# Substitutions in a nanobody modelled against a rhodanese domain

## Target and site

The target was a rhodanese domain-containing protein from Actinomycetota, and the sequence used may represent only one domain of it. The site comprised target strand residues K30 and V31, loop residue D32, helical residues P33, V34, K35 and S37, and a region nearer the C-terminus. That region included Q116, the helical stretch D121–A125 and the following loop, G126–P128.

Target sequence: MKKVTTLTVVAISAIAMLTGCSSTNEAIKKVDPVKFSEVIAQPGVIILDVRTPEEFNAGHITNAININLEGSDFSSEVSKLDKNATVAVYCRSGNRSGVATDQMAEIGFTDMYDMQGGIVDWEAAGGPVVK

Starting binder, a 121-residue nanobody (VHH): QVQLVESGGGSVQAGGSLRLSCAASGYTFGIVSMAWFRQAPGKGDERVAVISFLFRKTNYADSVKGRFTISQDNAKNTVYLQMNSLKPEDTALYYCASARRISEVRLEYNWGQGTQVTVSS

Structure prediction before any mutation:
């Protein structure tokens, strides 16, 4: 008599529902350099470069501040920023800024733009940089 | 989908000038910039000039600033590189590239085959 097998299938269905649709983080919007340029033109937007100081000093987006993701003080330094502000975040190619925005969302930032392709794509689109 | 064809390369003595052309054809909608790159023997690729349609600006590598000028002819879908005061160090394969917006999150790059520039002393 195989009487218990049906109940096991129902339990599996409940677990599948728990793993569904909650993965979207509204705090982080992934954008290209075109959209990034529109965002940083708005007043009050913080432009955050999460690269090393050496990379930053070699060229960065005008008015960007530098907080190195790989520095031991990243979390404490970004916690000094206004968590209610819009923060436009970039790195070299998008990998570090993805990690940075994930950590900043856990800290309590709610409105972030993560530039896909980073400053490499910004410069490929002809975006200006300063030293 | 974008085809880029360079022309205008050749041999010139130091101090001379050349004008390179890059003709774009195929699906050119969404191109936000075009650039000239060069590859010299034993060196990596160097982006020497960019023209941005998005930012309406041009940018140059320090090594060519004041000597090279990038420009466009929109009627012909063509970008030019005017190279003046050429030096033996400018000897390289010159090729153009385009950056095209394919979504709100991605650029796509296309490359030409290149045109050789040789500057003799």

Residues were numbered sequentially along each chain, without an antibody numbering scheme. All structures and outcomes were computed, and none was verified experimentally. Each design was made from and compared with the template, meaning the best design up to that point, beginning with the starting binder.

## Contacts with D32 and the end of the helix

Design 1 combined F55Y in CDR2 with R101H in CDR3 and ranked worse. In the template, binder F55 lay against target S37, W122, A125 and the G126–P128 loop, while binder R101 formed a salt bridge with target D32 and touched V34. Tyrosine added a hydroxyl to a closely packed ring, and the shorter, mostly neutral histidine was unlikely to preserve the salt bridge. The variant could not be placed reliably on the target, and either substitution may have been responsible.

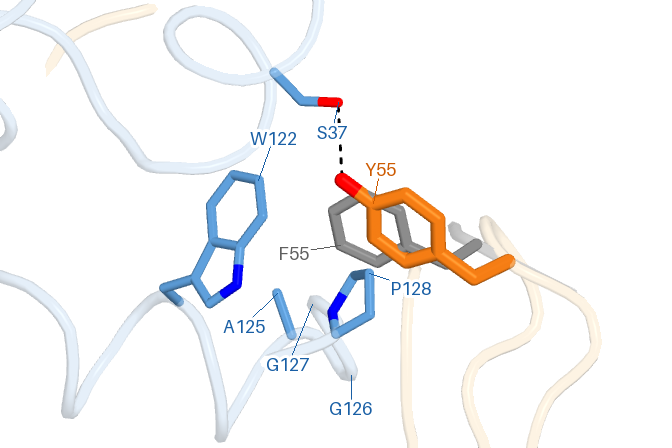
Binder F55Y beside target S37, W122 and A125–P128, with the old side chain in gray, the new one in orange and target residues in blue. These views use one predicted model apiece and draw its polar contacts as dashes; a bond that most other predictions lack is treated as absent in the text.

The CDR2 pair V50A and S52D, in design 2, was predicted to weaken binding greatly. Binder V50 had only grazed target G126, whereas binder S52 had rested against it and hydrogen-bonded to the backbone of A125. No dependable binding mode emerged. The end of a helix exposes carbonyl oxygens, which a serine hydroxyl can satisfy but a charged aspartate would repel. This suggested S52D as the likelier cause, although it was not tested alone.

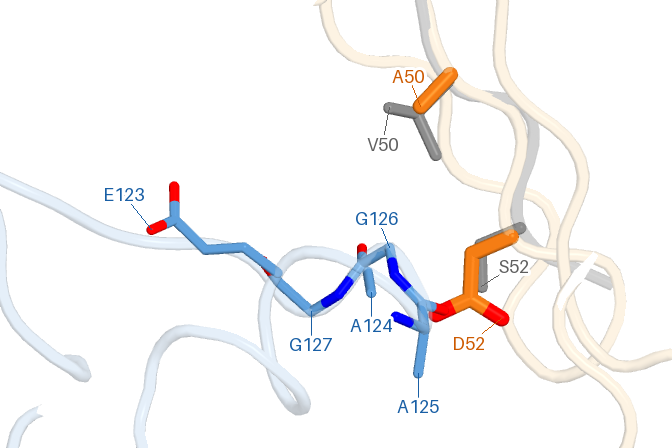
Binder S52D and V50A near target E123–G127, with the variant superposed on the template's pose.

Design 3, carrying S52M and E104D, also ranked far worse and left the binder's position uncertain. Methionine was bulkier than S52 and had no hydroxyl to offer the backbone of target A125. Binder E104, in CDR3, had bonded to target D32 backbone to backbone, an interaction that aspartate could in principle keep. Position 52 was again the more plausible source of the loss, though an effect on the shape of CDR3 could not be excluded.

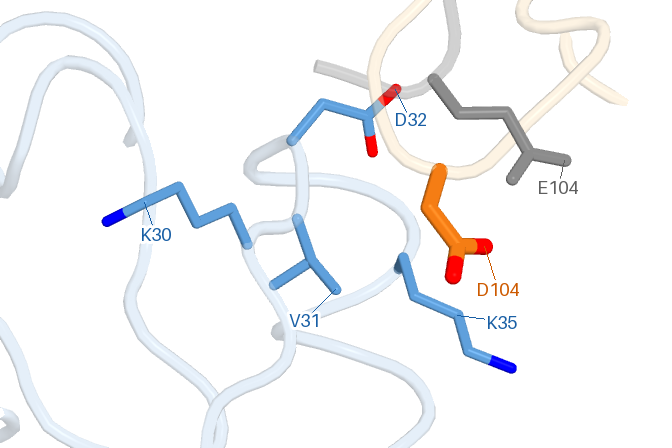
Binder E104D beside target K30, V31, D32 and K35.

With S33F in CDR1 and Y109L in CDR3, design 4 was predicted to bind much worse. Binder S33 had hydrogen-bonded to the backbone of target A124 and sat against A125. Binder Y109 had hydrogen-bonded to target D121 and contacted A124. Both hydroxyls were removed together, a large ring was introduced close to the helix, and no convincing complex was obtained.

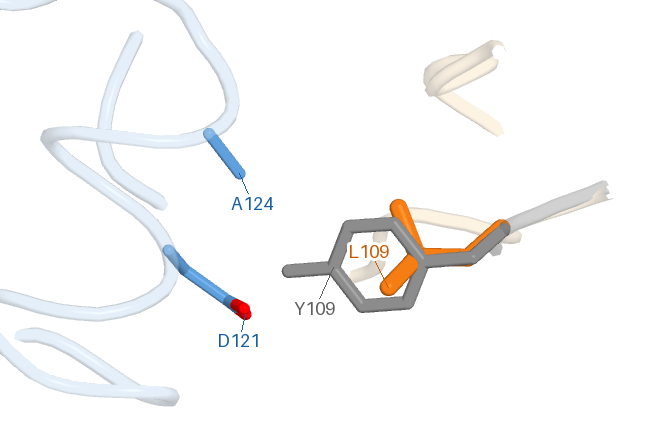
Binder Y109L near target D121 and A124, with the variant overlaid on the template's pose.

## The CDR2 edge and the CDR3 contact with P33

K57S alone, in design 5, was predicted to strengthen binding. Binder K57 in CDR2 had brushed target P128, and the serine made similarly marginal contact with G126. Removing a long, flexible, charged side chain may have eased the approach to this loop, but the contacts offered no clear explanation. Design 5 became the template.

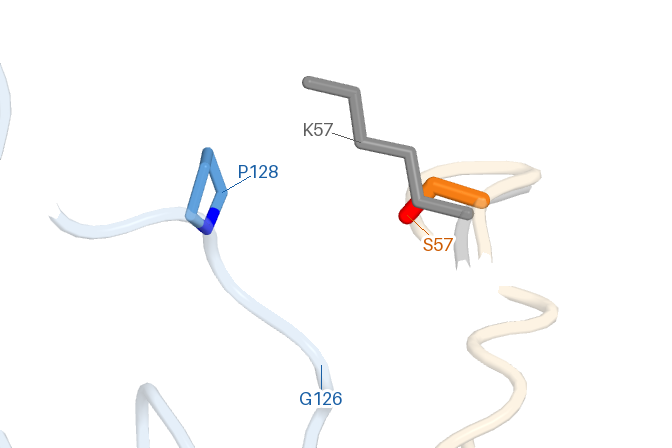
Binder K57S next to target G126 and P128.

Design 6 introduced L107I in CDR3 and ranked far worse. Binder L107 had been packed against target P33 and D121. Isoleucine lost P33 and only skimmed D121, and binder Y109 also lost its packing against D121. Because the two side chains are equally large and similarly hydrophobic, shape probably mattered: branching next to the backbone may have prevented the fit that leucine achieved.

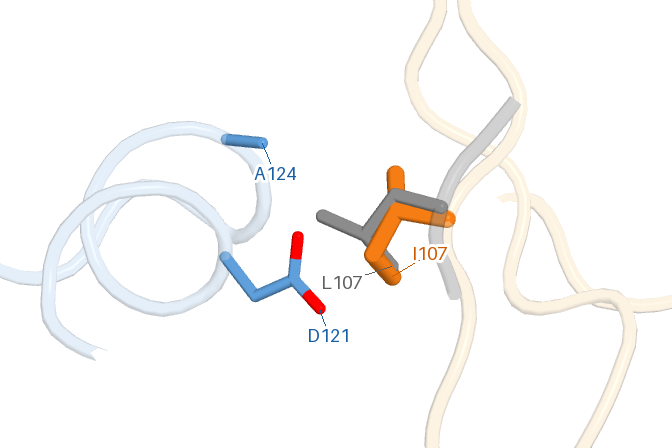
Binder L107I near target D121 and A124, with the template superposed on the variant's pose.

L107N, in design 7, was expected to hurt binding severely. The leucine's contacts with target P33 and D121 gave way to a complex with no well-defined arrangement. Asparagine branches at the same atom as leucine but ends in a polar amide, a poor partner for a proline ring. Together with design 6, this suggested that the position needed both leucine's shape and its nonpolar surface.

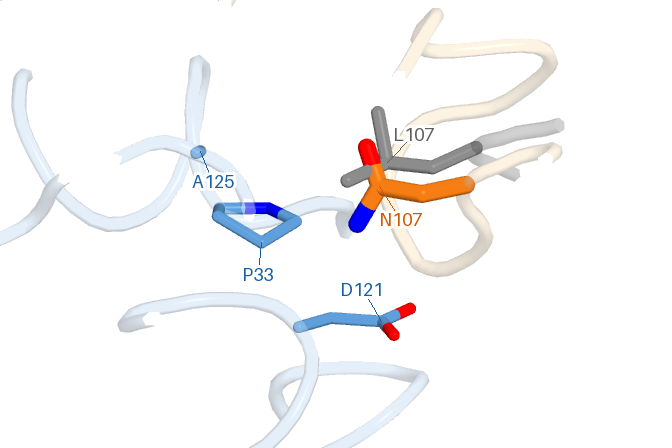
Binder L107N near target P33, D121 and A125, with the variant placed on the template's pose.

## The face spanning D121 to P128

Design 8 paired S33F with Y109I and was predicted to destabilize the complex markedly. As in design 4, phenylalanine could not reproduce the hydrogen bond from binder S33 to the backbone of target A124. Isoleucine replaced a tyrosine that had bonded to target D121 and lain against D121 and A124. The binder again lacked a reliable placement. Since both designs contained S33F, neither showed whether position 109 could accept an aliphatic residue.

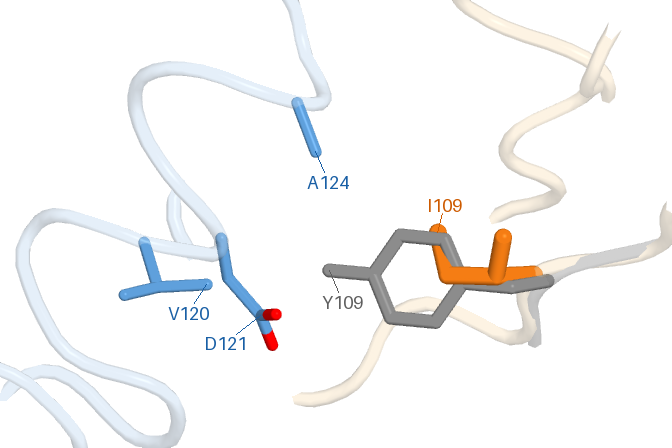
Binder Y109I near target V120, D121 and A124, with the variant overlaid on the template's pose.

S52R and R106L together made design 9, which ranked far worse and gave no trustworthy pose. Binder R106 in CDR3 had made only glancing contact with target D32, although its charge may have helped near that acid. Arginine at position 52 could donate hydrogen bonds but was probably too long for the space beside target A125 and G126. Acidic, hydrophobic and basic replacements of S52 had now all fared badly, each alongside a second substitution.

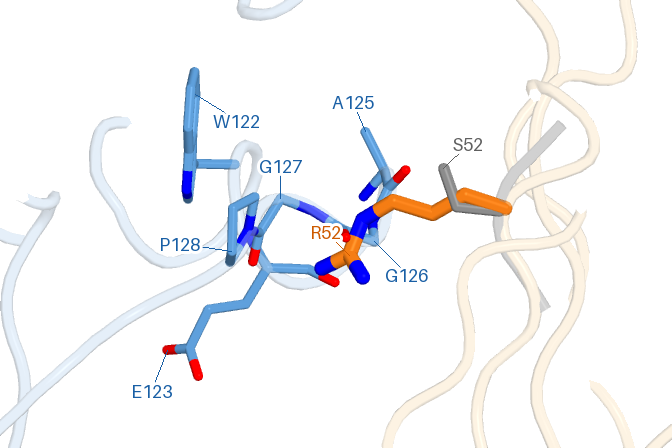
Binder S52R near target W122, E123 and A125–P128, with the variant superposed on the template's pose.

Design 10 contained only F55M and was predicted to bind far worse. The ring of binder F55 had covered the patch formed by target S37, W122, A125 and G126–P128, whereas the methionine variant could not be positioned with confidence. Hydrophobicity alone therefore seemed insufficient. A flat, rigid ring probably matched the tryptophan and the exposed glycine backbone better than a flexible chain did.

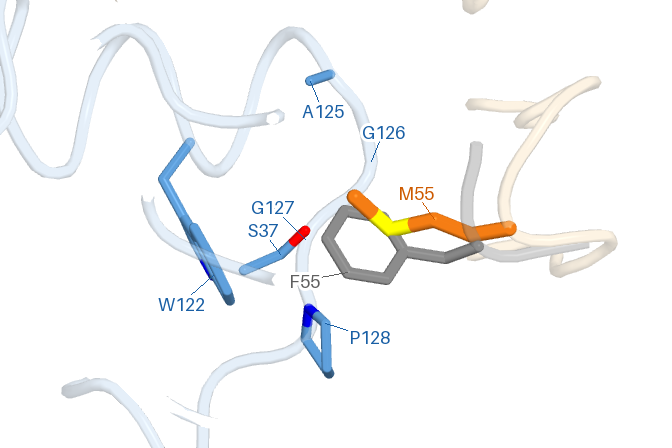
Binder F55M against target S37, W122 and A125–P128, with the variant placed on the template's pose.

## The K30 strand and the outer loop positions

V105Y, the CDR3 substitution in design 11, was predicted to weaken binding. Binder V105 had lightly touched target K30, V31, D32 and Q116. Tyrosine packed more firmly against K30 and V31, but this added contact brought no benefit. The contacts did not explain the loss, although the larger ring may have strained the loop.

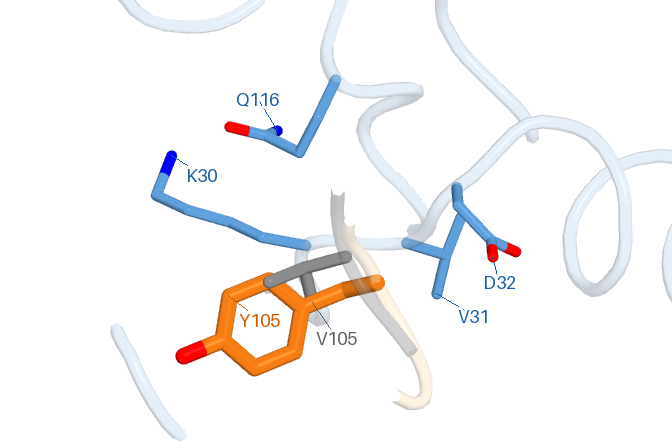
Binder V105Y beside target K30, V31, D32 and Q116.

Design 12 combined F29D in CDR1 with E108R in CDR3 and ranked better. Neither binder position contacted the target consistently before or after substitution, so direct interactions did not account for the gain. Altered loop conformation or longer-range electrostatics were possible causes, and neither substitution could be credited individually. Both were carried forward with K57S in the new template.

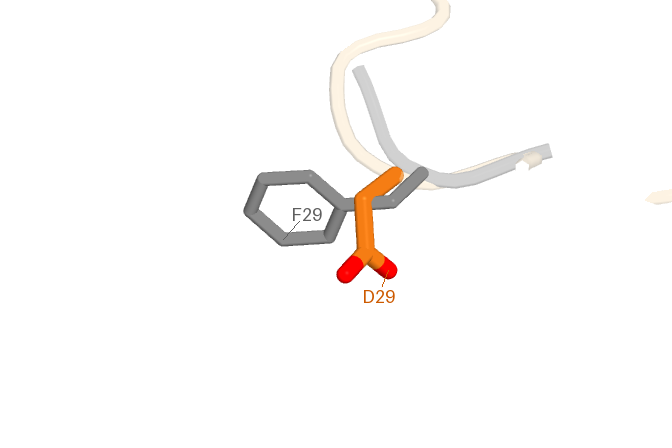
Binder F29D, with no target residue close enough to be drawn.

## Positions facing P33 and the helix end

L107N was applied to this template in design 13 and was predicted to destabilize the complex substantially. Binder L107 had rested on target P33, whereas the asparagine held no persistent contact with the target. Binder R47 gained a hydrogen bond to the backbone of target E123, which evidently did not compensate. The result agreed with design 7 in favoring a nonpolar partner for the proline.

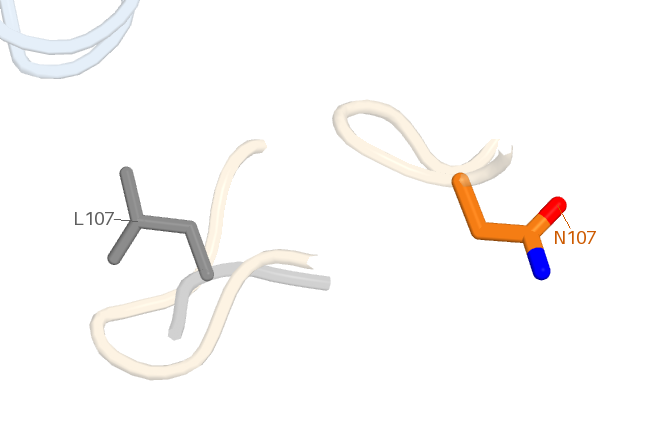
Binder L107N, with the template superposed on the variant's pose and no target residue near enough to be shown.

The single substitution S33I, in design 14, ranked far worse. The serine had bonded to the backbone of target A124 and fitted against A125, and without it no credible binding mode was found. Isoleucine, like phenylalanine, added bulk and removed the hydroxyl, so crowding and loss of the bond could not be distinguished. Replacing S33 was nonetheless enough to cause a large predicted loss, which may also explain designs 4 and 8.

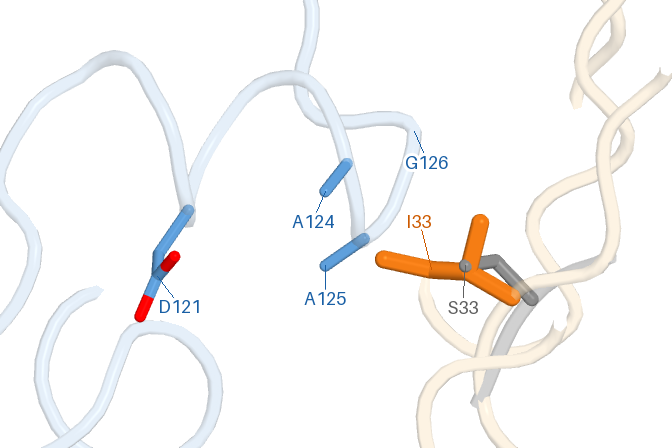
Binder S33I near target D121 and A124–G126, with the variant overlaid on the template's pose.

Design 15 carried F55Y alone and was expected to hurt binding considerably. The phenylalanine had again been seated on target S37, W122, A125 and G126–P128, while the tyrosine variant had no settled placement. The patch probably offered neither room nor a partner for the hydroxyl. With F55M, this pointed to a narrow preference for an unsubstituted ring, and it left the contribution of R101H to design 1 unresolved.

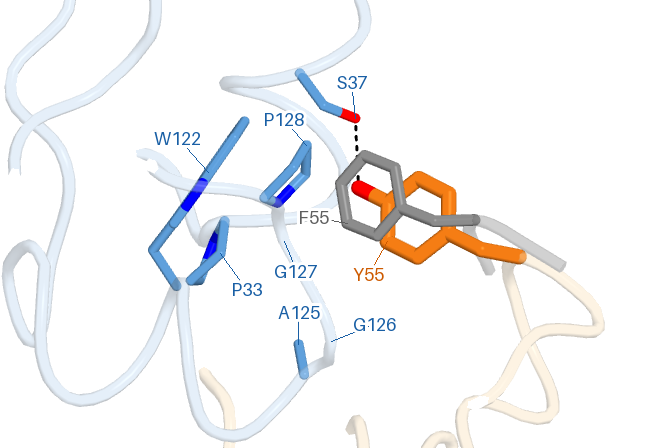
Binder F55Y beside target P33, S37, W122 and A125–P128.

A99L, in CDR3 of design 16, was predicted to stabilize the complex. Binder A99 had scarcely reached target A124, whereas leucine packed against both A124 and A125. The longer nonpolar side chain probably filled space over the two alanine methyl groups. Binder Y109 lost its hydrogen bond to target D121, suggesting that this bond was dispensable in the new setting. A99L was retained.

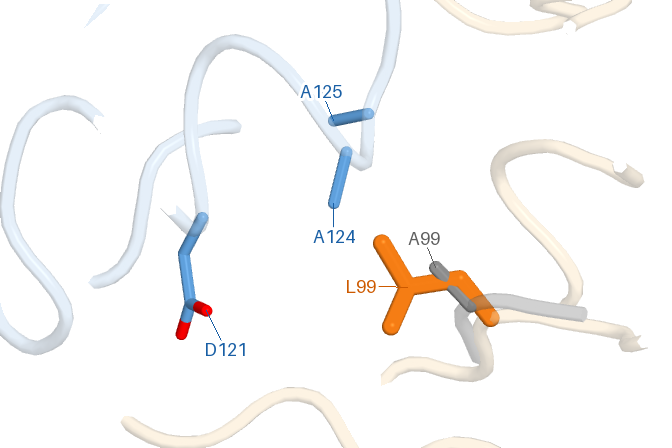
Binder A99L beside target D121, A124 and A125.

## The resulting interface

Design 16 was the best overall. It carried F29D, K57S, A99L and E108R, ranked far better than the starting binder and had a confidently predicted interface.

Final binder sequence: QVQLVESGGGSVQAGGSLRLSCAASGYTDGIVSMAWFRQAPGKGDERVAVISFLFRSTNYADSVKGRFTISQDNAKNTVYLQMNSLKPEDTALYYCASLRRISEVRLRYNWGQGTQVTVSS

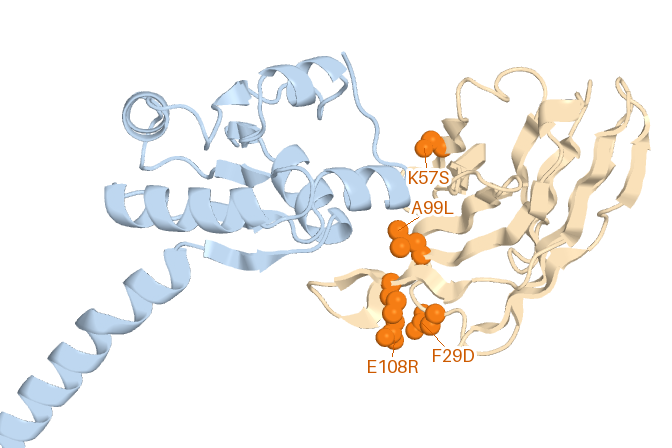
The whole final complex, with the target in pale blue, the binder in pale orange and side chains that differ from the start as orange spheres.

At the end of the target helix, the predictions favored small hydrogen-bonding side chains, with binder S33 and S52 engaging the backbones of A124 and A125. Binder N59 also bonded to the backbone of target G126 in the final model. Bulky replacements at position 33 and bulky or charged ones at 52 were disfavored, although the evidence for 52 came only from paired substitutions.

The nonpolar contacts called for particular shapes: phenylalanine at binder position 55 for the patch around target W122, leucine at 107 for P33, and leucine at 99 for A124 and A125. Binder R101 kept its salt bridge to target D32, E104 its backbone bond to D32, L54 its packing on V34 and Y109 its packing on A124, but none was varied alone. The predictions favored preserving these contacts and keeping the short serine at 57, while avoiding tyrosine or methionine at 55, isoleucine or asparagine at 107, and tyrosine at 105.